# Substitutions in a nanobody against an MmcQ/YjbR family protein

The target is a bacterial MmcQ/YjbR family DNA-binding protein.

Target sequence: MTADEFRNLALELPGAEERSHMDHPDFRVGGKIFATLGPGEEWGMVKLTPDQQATFVEAEPEAFEPVKGGWGLKGATRVNLDTAREPGVVRALDAAWRNTAPKSLIQKYDRR

Starting nanobody, numbered sequentially along the chain: EVQLVESGGGLVQAGGSLRLSCVASGIDFSEADLAWYRQPPGNERDWVATIVDDTINYADSVKGRFTVSRDNAKNTLYLQMNSLEPEDTATYYCWDYDENIWGQGTLVTVSS

Structure prediction before any mutation:
Amino acid sequence: MTADEFRNLALELPGAEERSHMDHPDFRVGGKIFATLGPGEEWGMVKLTPDQQATFVEAEPEAFEPVKGGWGLKGATRVNLDTAREPGVVRALDAAWRNTAPKSLIQKYDRR
Amino acid sequence: EVQLVESGGGLVQAGGSLRLSCVASGIDFSEADLAWYRQPPGNERDWVATIVDDTINYADSVKGRFTVSRDNAKNTLYLQMNSLEPEDTATYYCWDYDENIWGQGTLVTVSS
């Protein structure tokens, strides 16, 4: 998928806002980051739990991998945009959003 | 506002040493999870080292040659680079994981 497709999917989530500092966009809900686009928009990142990350990496190892350097152990997950498919990315973004969004917003979203 | 500023780059002969600095402002530096990355010319930005919860991790390509340290009184993260090789030629960046803030980079050129 393209970086613009990833961006659009992230922004469809309730309360999602894009911030960009020096061409490094991130996507926030309640002021906290749940996803980013990396430098040059060649890859994305989603903030998953370690258990969620394991599930995504097992299911689509060509699209999802742990972020290097110890943050992968906390669940930070790189999205390889060239190989990522929309259904998997939608699920990953939803999970990251749910990990980050205020509980009241999640409850409103689920009741719709 | 969070800012990260790298310095200490330059031209050095193979086998030489450089010490890079990353000065941080606008964050609680002693609690920050920070990294060094590098981008070789024409290539993707690669992980070099991290400090996460006072645990330091290194990429295999730099283990034993590079050392991360920090000075909380100066809000500064250091990268001591020894036994430099031409393959270490890159722009070096520091990154704040929680804020998704990158520095502007400092260029290191290692001549053979």

All structures and outcomes here are computed predictions, with no binding measurements behind them.

## Ile101Val

Q: What does shortening the binder's CDR3 residue 101 through Ile101Val do?

A: It is predicted to be neutral. The starting design has no reliable placement on the target, and Val101 finds no lasting contact. The starting design remains the best design so far.

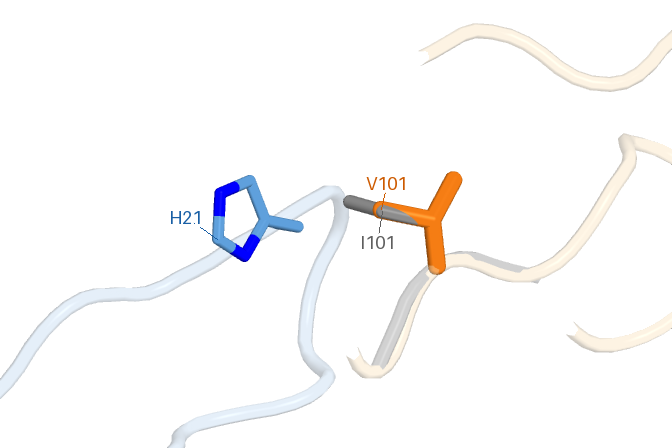
Ile101Val near target His21, with the old side chain gray, the new one orange and target residues blue. Only one of the repeated predictions is pictured each time, with dashes for its possible hydrogen bonds; the text counts only contacts that most of the models share.

## Glu99Trp

Q: How does Glu99Trp, which trades a CDR3 acid for a large aromatic ring, fare?

A: It ranks lower and is dropped. Neither version docks convincingly, so contacts cannot explain the difference.

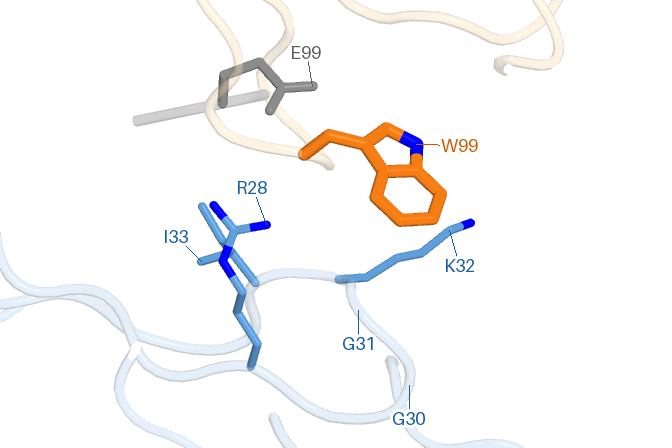
Glu99Trp with target Arg28, Lys32 and Ile33.

## Asp53Thr + Asn57Gln + Tyr97Asp

Q: What comes of changing CDR2 and CDR3 together with Asp53Thr + Asn57Gln + Tyr97Asp?

A: The variant ranks worse than the starting design. Its placement stays uncertain, and no single substitution can be blamed.

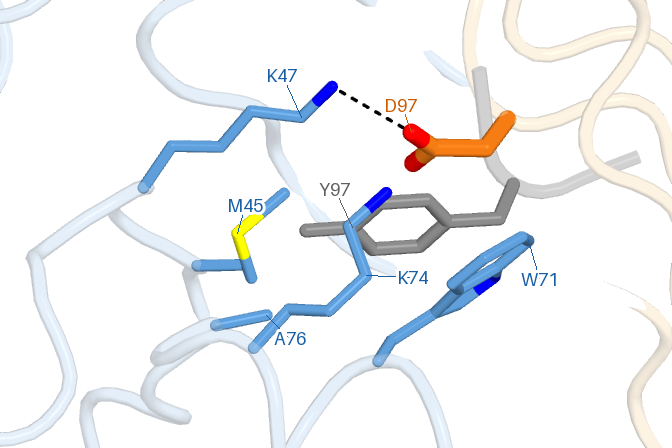
Tyr97Asp with target Met45, Lys47 and Trp71.

## Asn57Tyr + Tyr97Phe + Glu99Gly

Q: What does Asn57Tyr + Tyr97Phe + Glu99Gly do in the same loops?

A: It ranks higher and becomes the best design so far. The binder now has a defined position. Its Tyr57 rests against target Gly69, Gly70 and Leu73, while its Phe97 lies among target Met45, Lys47, Trp71 and Ala76. The backbone of binder Gly99 hydrogen-bonds to target Arg19 and Arg28.

Aromatic rings plausibly suit the exposed glycine backbone and the largely nonpolar patch, and Gly99 may let the loop approach the arginines. The three substitutions arrive together, so their separate effects are unknown.

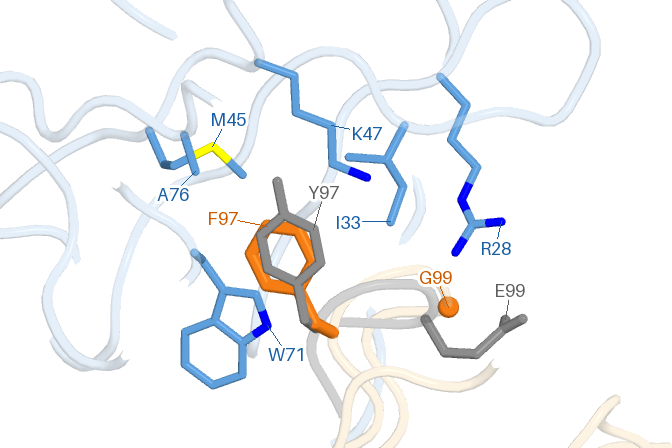
Tyr97Phe and Glu99Gly with target Arg28, Met45, Lys47 and Trp71.

## Tyr57Trp + Phe97Tyr + Ile101Phe

Q: How does the interface respond to the larger side chains of Tyr57Trp + Phe97Tyr + Ile101Phe?

A: The modelled interaction gets weaker. The substitutions alter both newly placed rings and binder Ile101, which touches target His21, and the complex loses its defined arrangement. Added bulk is a possible cause, but no position is singled out.

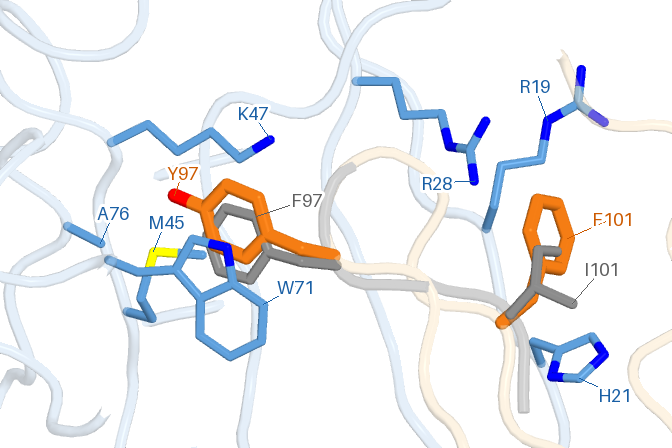
Phe97Tyr and Ile101Phe with target His21, Met45, Lys47 and Trp71.

## Thr50Val

Q: What happens when Thr50Val swaps a CDR2 hydroxyl for a methyl group?

A: The variant ranks lower. Binder Thr50 touches target Gly69 and Trp71 and hydrogen-bonds to the Gly69 backbone. Valine has a similar shape but cannot form that bond, which may be why the variant has no dependable placement.

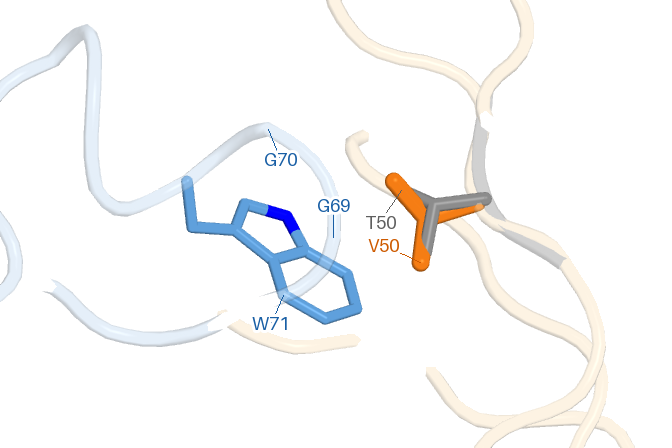
Thr50Val, laid onto the earlier design's pose, with target Gly69, Gly70 and Trp71.

## Asn100Asp

Q: What is the effect of Asn100Asp, which turns a CDR3 amide into an acid?

A: It is predicted to be strongly deleterious. Binder Asn100 hydrogen-bonds to target Asp26 and to the backbone of target His24, whereas the variant no longer docks reliably. Aspartate lacks the amide's donor hydrogens and probably repels Asp26.

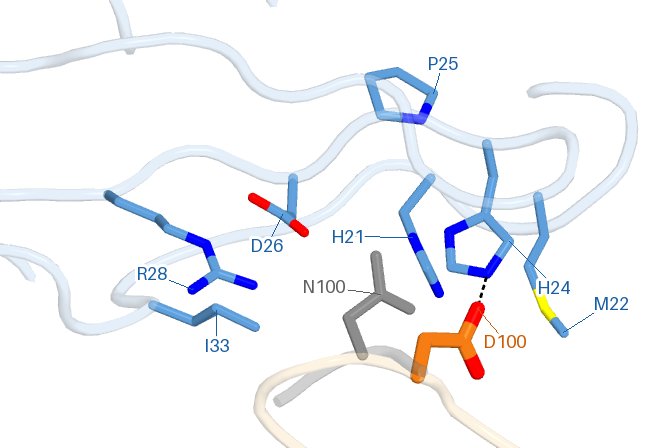
Asn100Asp with target His24, Pro25 and Asp26.

## Leu34Arg

Q: Where does Leu34Arg, in CDR1, leave the design?

A: It ranks worse. Binder Leu34 only grazes target Trp71, yet arginine leaves the docking uncertain. So faint a contact explains little, and the charge may instead disturb the nanobody's own core.

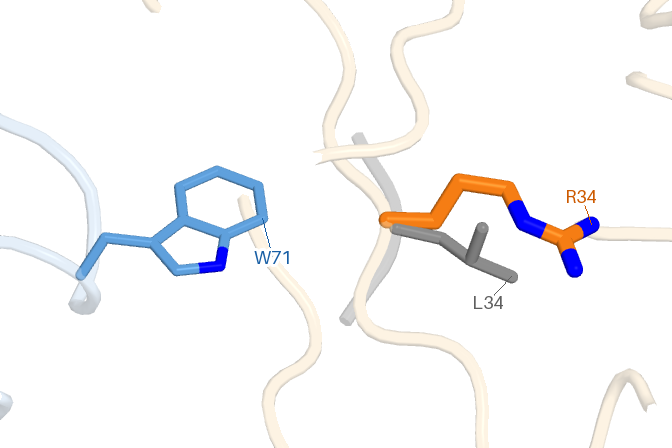
Leu34Arg with target Trp71.

## Asp53Gly

Q: What follows when Asp53Gly removes a CDR2 side chain?

A: The modelled interaction gets weaker. Binder Asp53 forms a salt bridge with target Lys74, and with glycine there no clear binding mode emerges. Either the lost charge or a looser loop could be responsible.

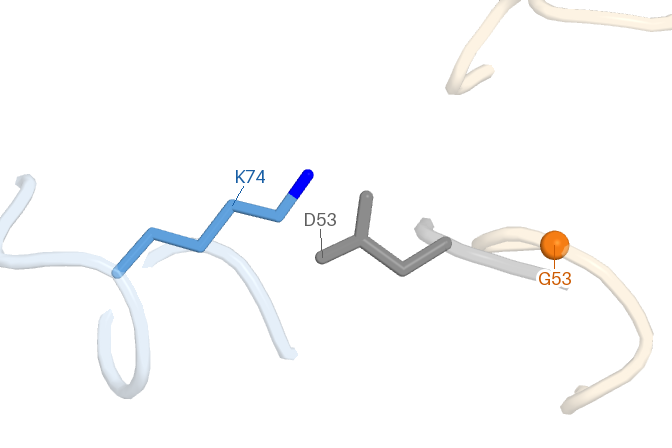
Asp53Gly with target Lys74.

## Asp53Ser

Q: What about Asp53Ser at the same position?

A: It ranks about the same, and the best design so far keeps Asp53. Serine gives up the salt bridge to target Lys74 and holds no persistent contact. The bridge therefore seems dispensable, and glycine's penalty more likely reflects backbone flexibility.

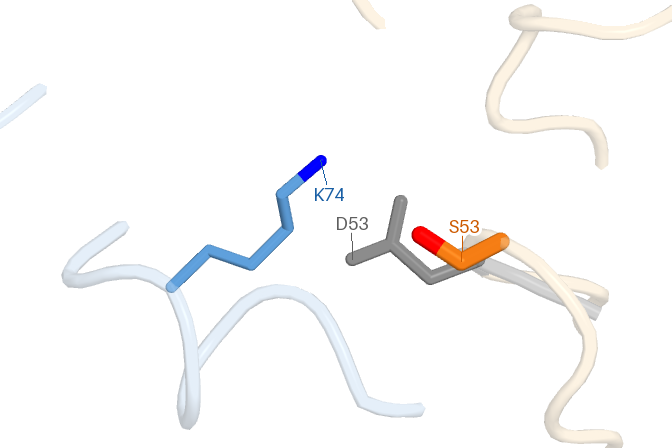
Asp53Ser with target Lys74.

## Thr50Asp

Q: How does Thr50Asp, which adds an acid to CDR2, compare?

A: It ranks far higher and is carried forward. Binder Asp50 still touches target Gly69 and Trp71, but hydrogen-bonds to the backbone of Gly70 instead of Gly69. A carboxylate may suit the backbone NH groups exposed at the start of this target helix.

The binder's framework also joins in: Glu44 and Asp46 form salt bridges with target Arg78 and Lys68 respectively, and Arg45 meets target Pro39. Meanwhile binder Tyr37 parts from target Trp71, binder Tyr57 from target Gly69, and binder Trp102 loses a backbone hydrogen bond to target His21. The gain may thus involve a shift of the whole interface.

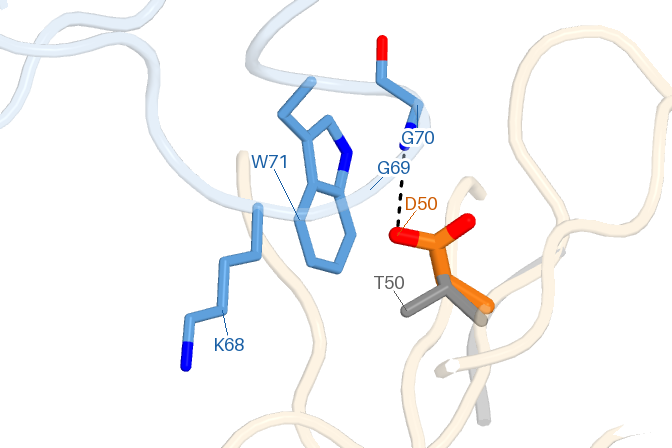
Thr50Asp with target Lys68, Gly69, Gly70 and Trp71.

## Asp33Arg

Q: What does reversing a CDR1 charge with Asp33Arg do?

A: The modelled interaction gets much weaker. Binder Asp33 leans on target Trp71 and pairs with target Lys74. Arginine keeps the ring contact but loses the salt bridge, and its positive charge is probably unwelcome near the lysine.

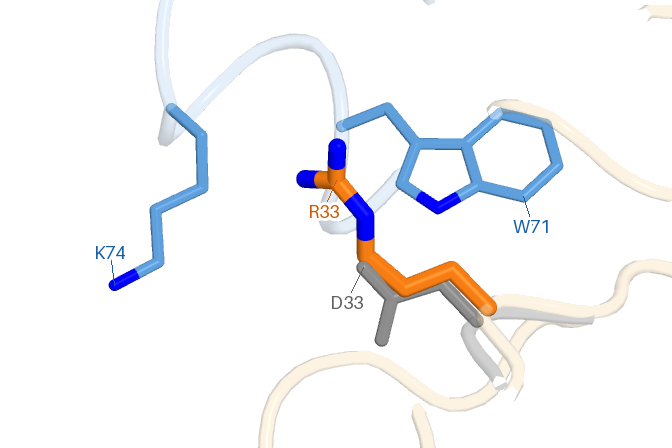
Asp33Arg with target Trp71 and Lys74.

## Phe97Tyr

Q: How does Phe97Tyr fare on its own?

A: It is predicted to be neutral and is not adopted. Binder Tyr97 stays against target Trp71 but leaves target Met45, Lys47 and Ala76, while binder Asp33 and Asp50 lose touch with Trp71. Those lost contacts appear to matter little, and either ring serves here.

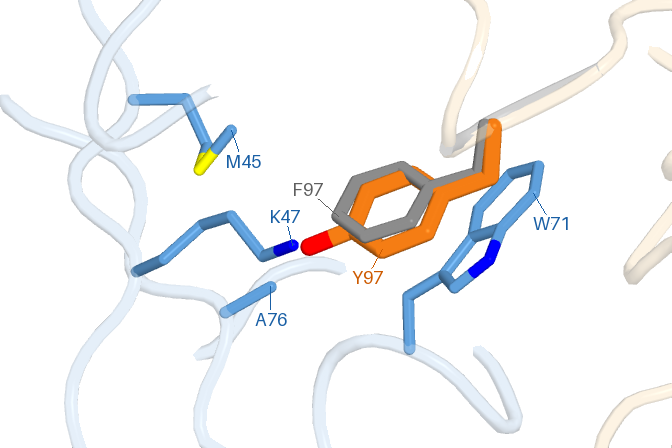
Phe97Tyr with target Met45, Lys47, Trp71 and Ala76.

## Val52Ala

Q: What results from trimming a CDR2 side chain with Val52Ala?

A: The variant ranks lower. Binder Val52 nestles against Gly70, Trp71 and Lys74 of the target helix, while alanine reaches only Gly70. Valine's branched, nonpolar side chain seems to fill this space better.

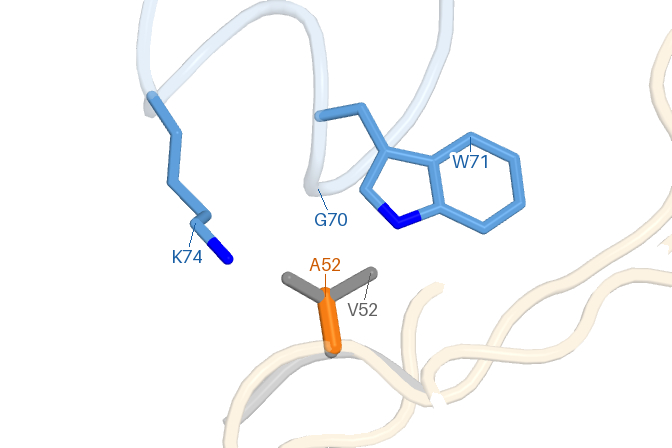
Val52Ala with target Gly70, Trp71 and Lys74.

## Asn100Ile

Q: What if Asn100Ile makes this CDR3 position hydrophobic?

A: It ranks far worse. Isoleucine touches target Ile33 but gives up the hydrogen bonds to target His24 and Asp26. Elsewhere, binder Trp102 gains a hydrogen bond to His24, and binder Asp50 loses contact with target Trp71. Together with Asn100Asp, this suggests that the site needs a neutral hydrogen-bond donor.

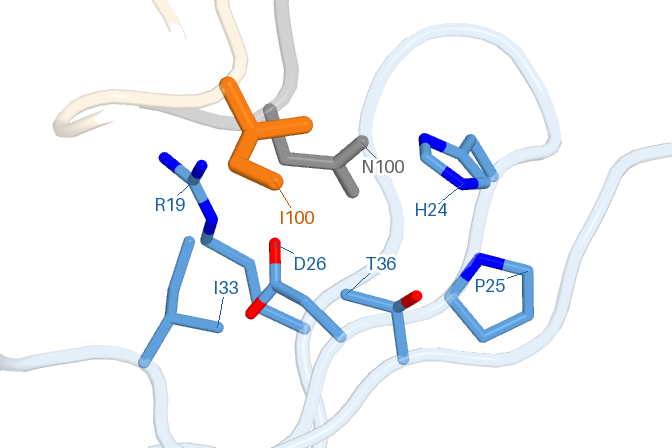
Asn100Ile with target His24, Asp26 and Ile33.

## Asp33Ala + Asp50Thr + Gly99Asp

Q: What does redistributing the binder's acids through Asp33Ala + Asp50Thr + Gly99Asp do?

A: The combination is predicted to be strongly deleterious. It removes the carboxylates that engage target Lys74 and Gly70 and replaces the glycine whose backbone bonds to target Arg28. No trustworthy placement remains, and any of the three could contribute.

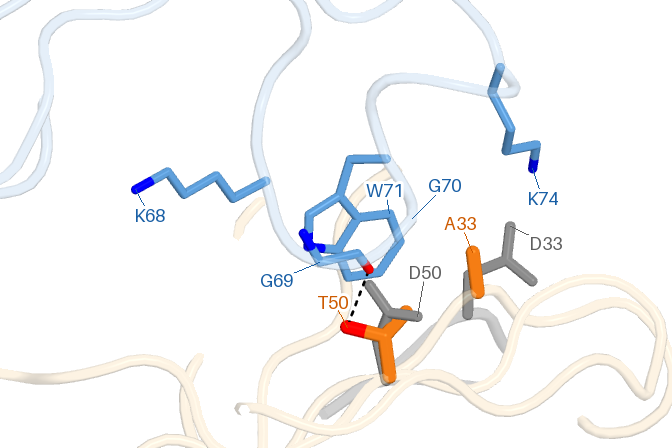
Asp50Thr and Asp33Ala with target Gly69, Gly70, Trp71 and Lys74.

## Leu34Ile + Ala35Tyr + Val52Asp

Q: How does Leu34Ile + Ala35Tyr + Val52Asp, spanning CDR1 and CDR2, perform?

A: It ranks far lower. Binder Ile34 makes no stable contact. Binder Tyr35 keeps alanine's contact with target Trp71, reaches Gly69 and hydrogen-bonds to the target backbone at Lys68, Gly70 and Trp71. The backbone of binder Trp102 also gains a bond to target His21.

However, binder Asp52 trades valine's snug fit on the helix for a salt bridge with target Lys74, which binder Asp53 loses, and binder Asp50 separates from target Trp71. Crowding or clustered acids may outweigh the new bonds, though the causes cannot be separated.

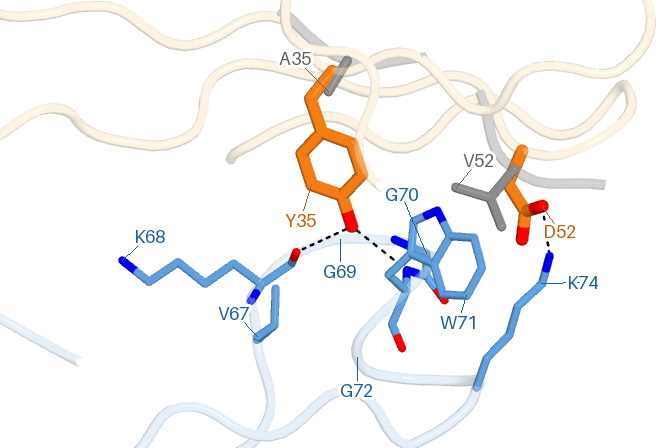
Ala35Tyr and Val52Asp with target Lys68, Gly70, Trp71 and Lys74.

## Trp95Leu

Q: What happens when Trp95Leu puts a smaller residue at the base of CDR3?

A: It is predicted to be beneficial and is kept. Binder Trp95 touches target Trp71, whereas leucine has no consistent target contact. Binder Ala35 and Asp50 also lose contact with Trp71, and binder Phe97 with target Met45. The contacts do not explain the gain, although relief of crowding is one possibility.

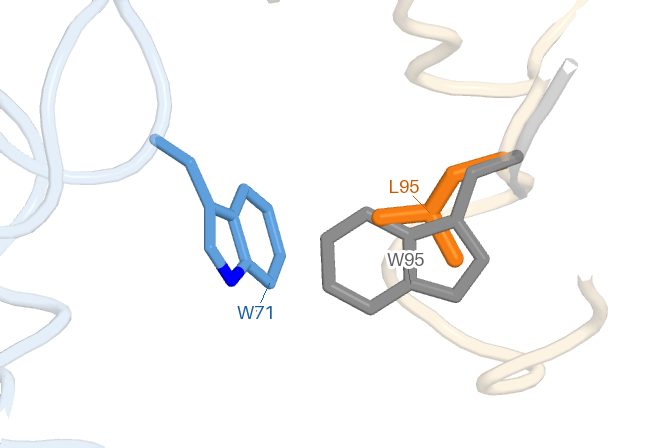
Trp95Leu with target Trp71.

## Thr50Asp + Asn57Tyr + Trp95Leu + Tyr97Phe + Glu99Gly

The best design overall carries these five substitutions, ranks far higher than the starting design and has a confidently predicted interface.

Final sequence: EVQLVESGGGLVQAGGSLRLSCVASGIDFSEADLAWYRQPPGNERDWVADIVDDTIYYADSVKGRFTVSRDNAKNTLYLQMNSLEPEDTATYYCLDFDGNIWGQGTLVTVSS

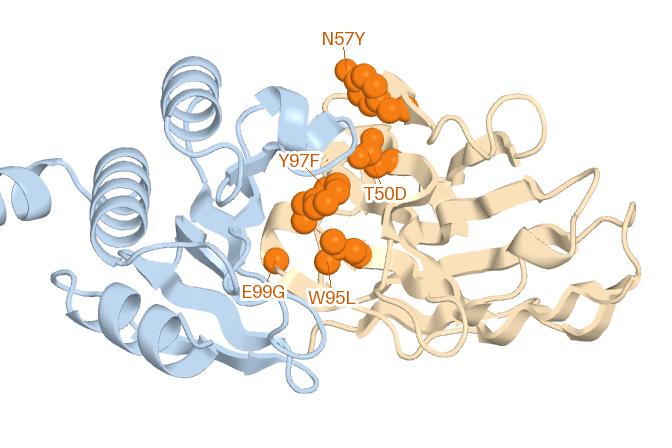
The whole final complex, with the target pale blue, the binder pale orange and side chains that differ from the start as orange spheres.

Around the target's Gly70 to Lys74 helix, the predictions favor a mix of acids and nonpolar side chains. Binder Asp50 bonds to the helix backbone, Asp33 pairs with target Lys74, and Val52 and Tyr57 cover the helix surface. Phenylalanine or tyrosine at binder position 97 meets target Trp71, while leucine is preferred to tryptophan at 95. Position 53 accepts aspartate or serine.

Along the target's strands, they favor the amide of binder Asn100 beside target His24 and Asp26. Binder Gly99 offers its backbone to target Arg28, although its benefit, like that of Tyr57, is never isolated. Binder Glu44, Asp46 and Asp98 pair with target Arg78, Lys68 and Lys47 respectively, but no variant tests them.

In the binder, the predictions argue against arginine at 33 or 34, valine at 50, alanine at 52, glycine at 53, tryptophan at 99, and aspartate or isoleucine at 100. They favor side chains matched to the local charge and space over simply adding contacts.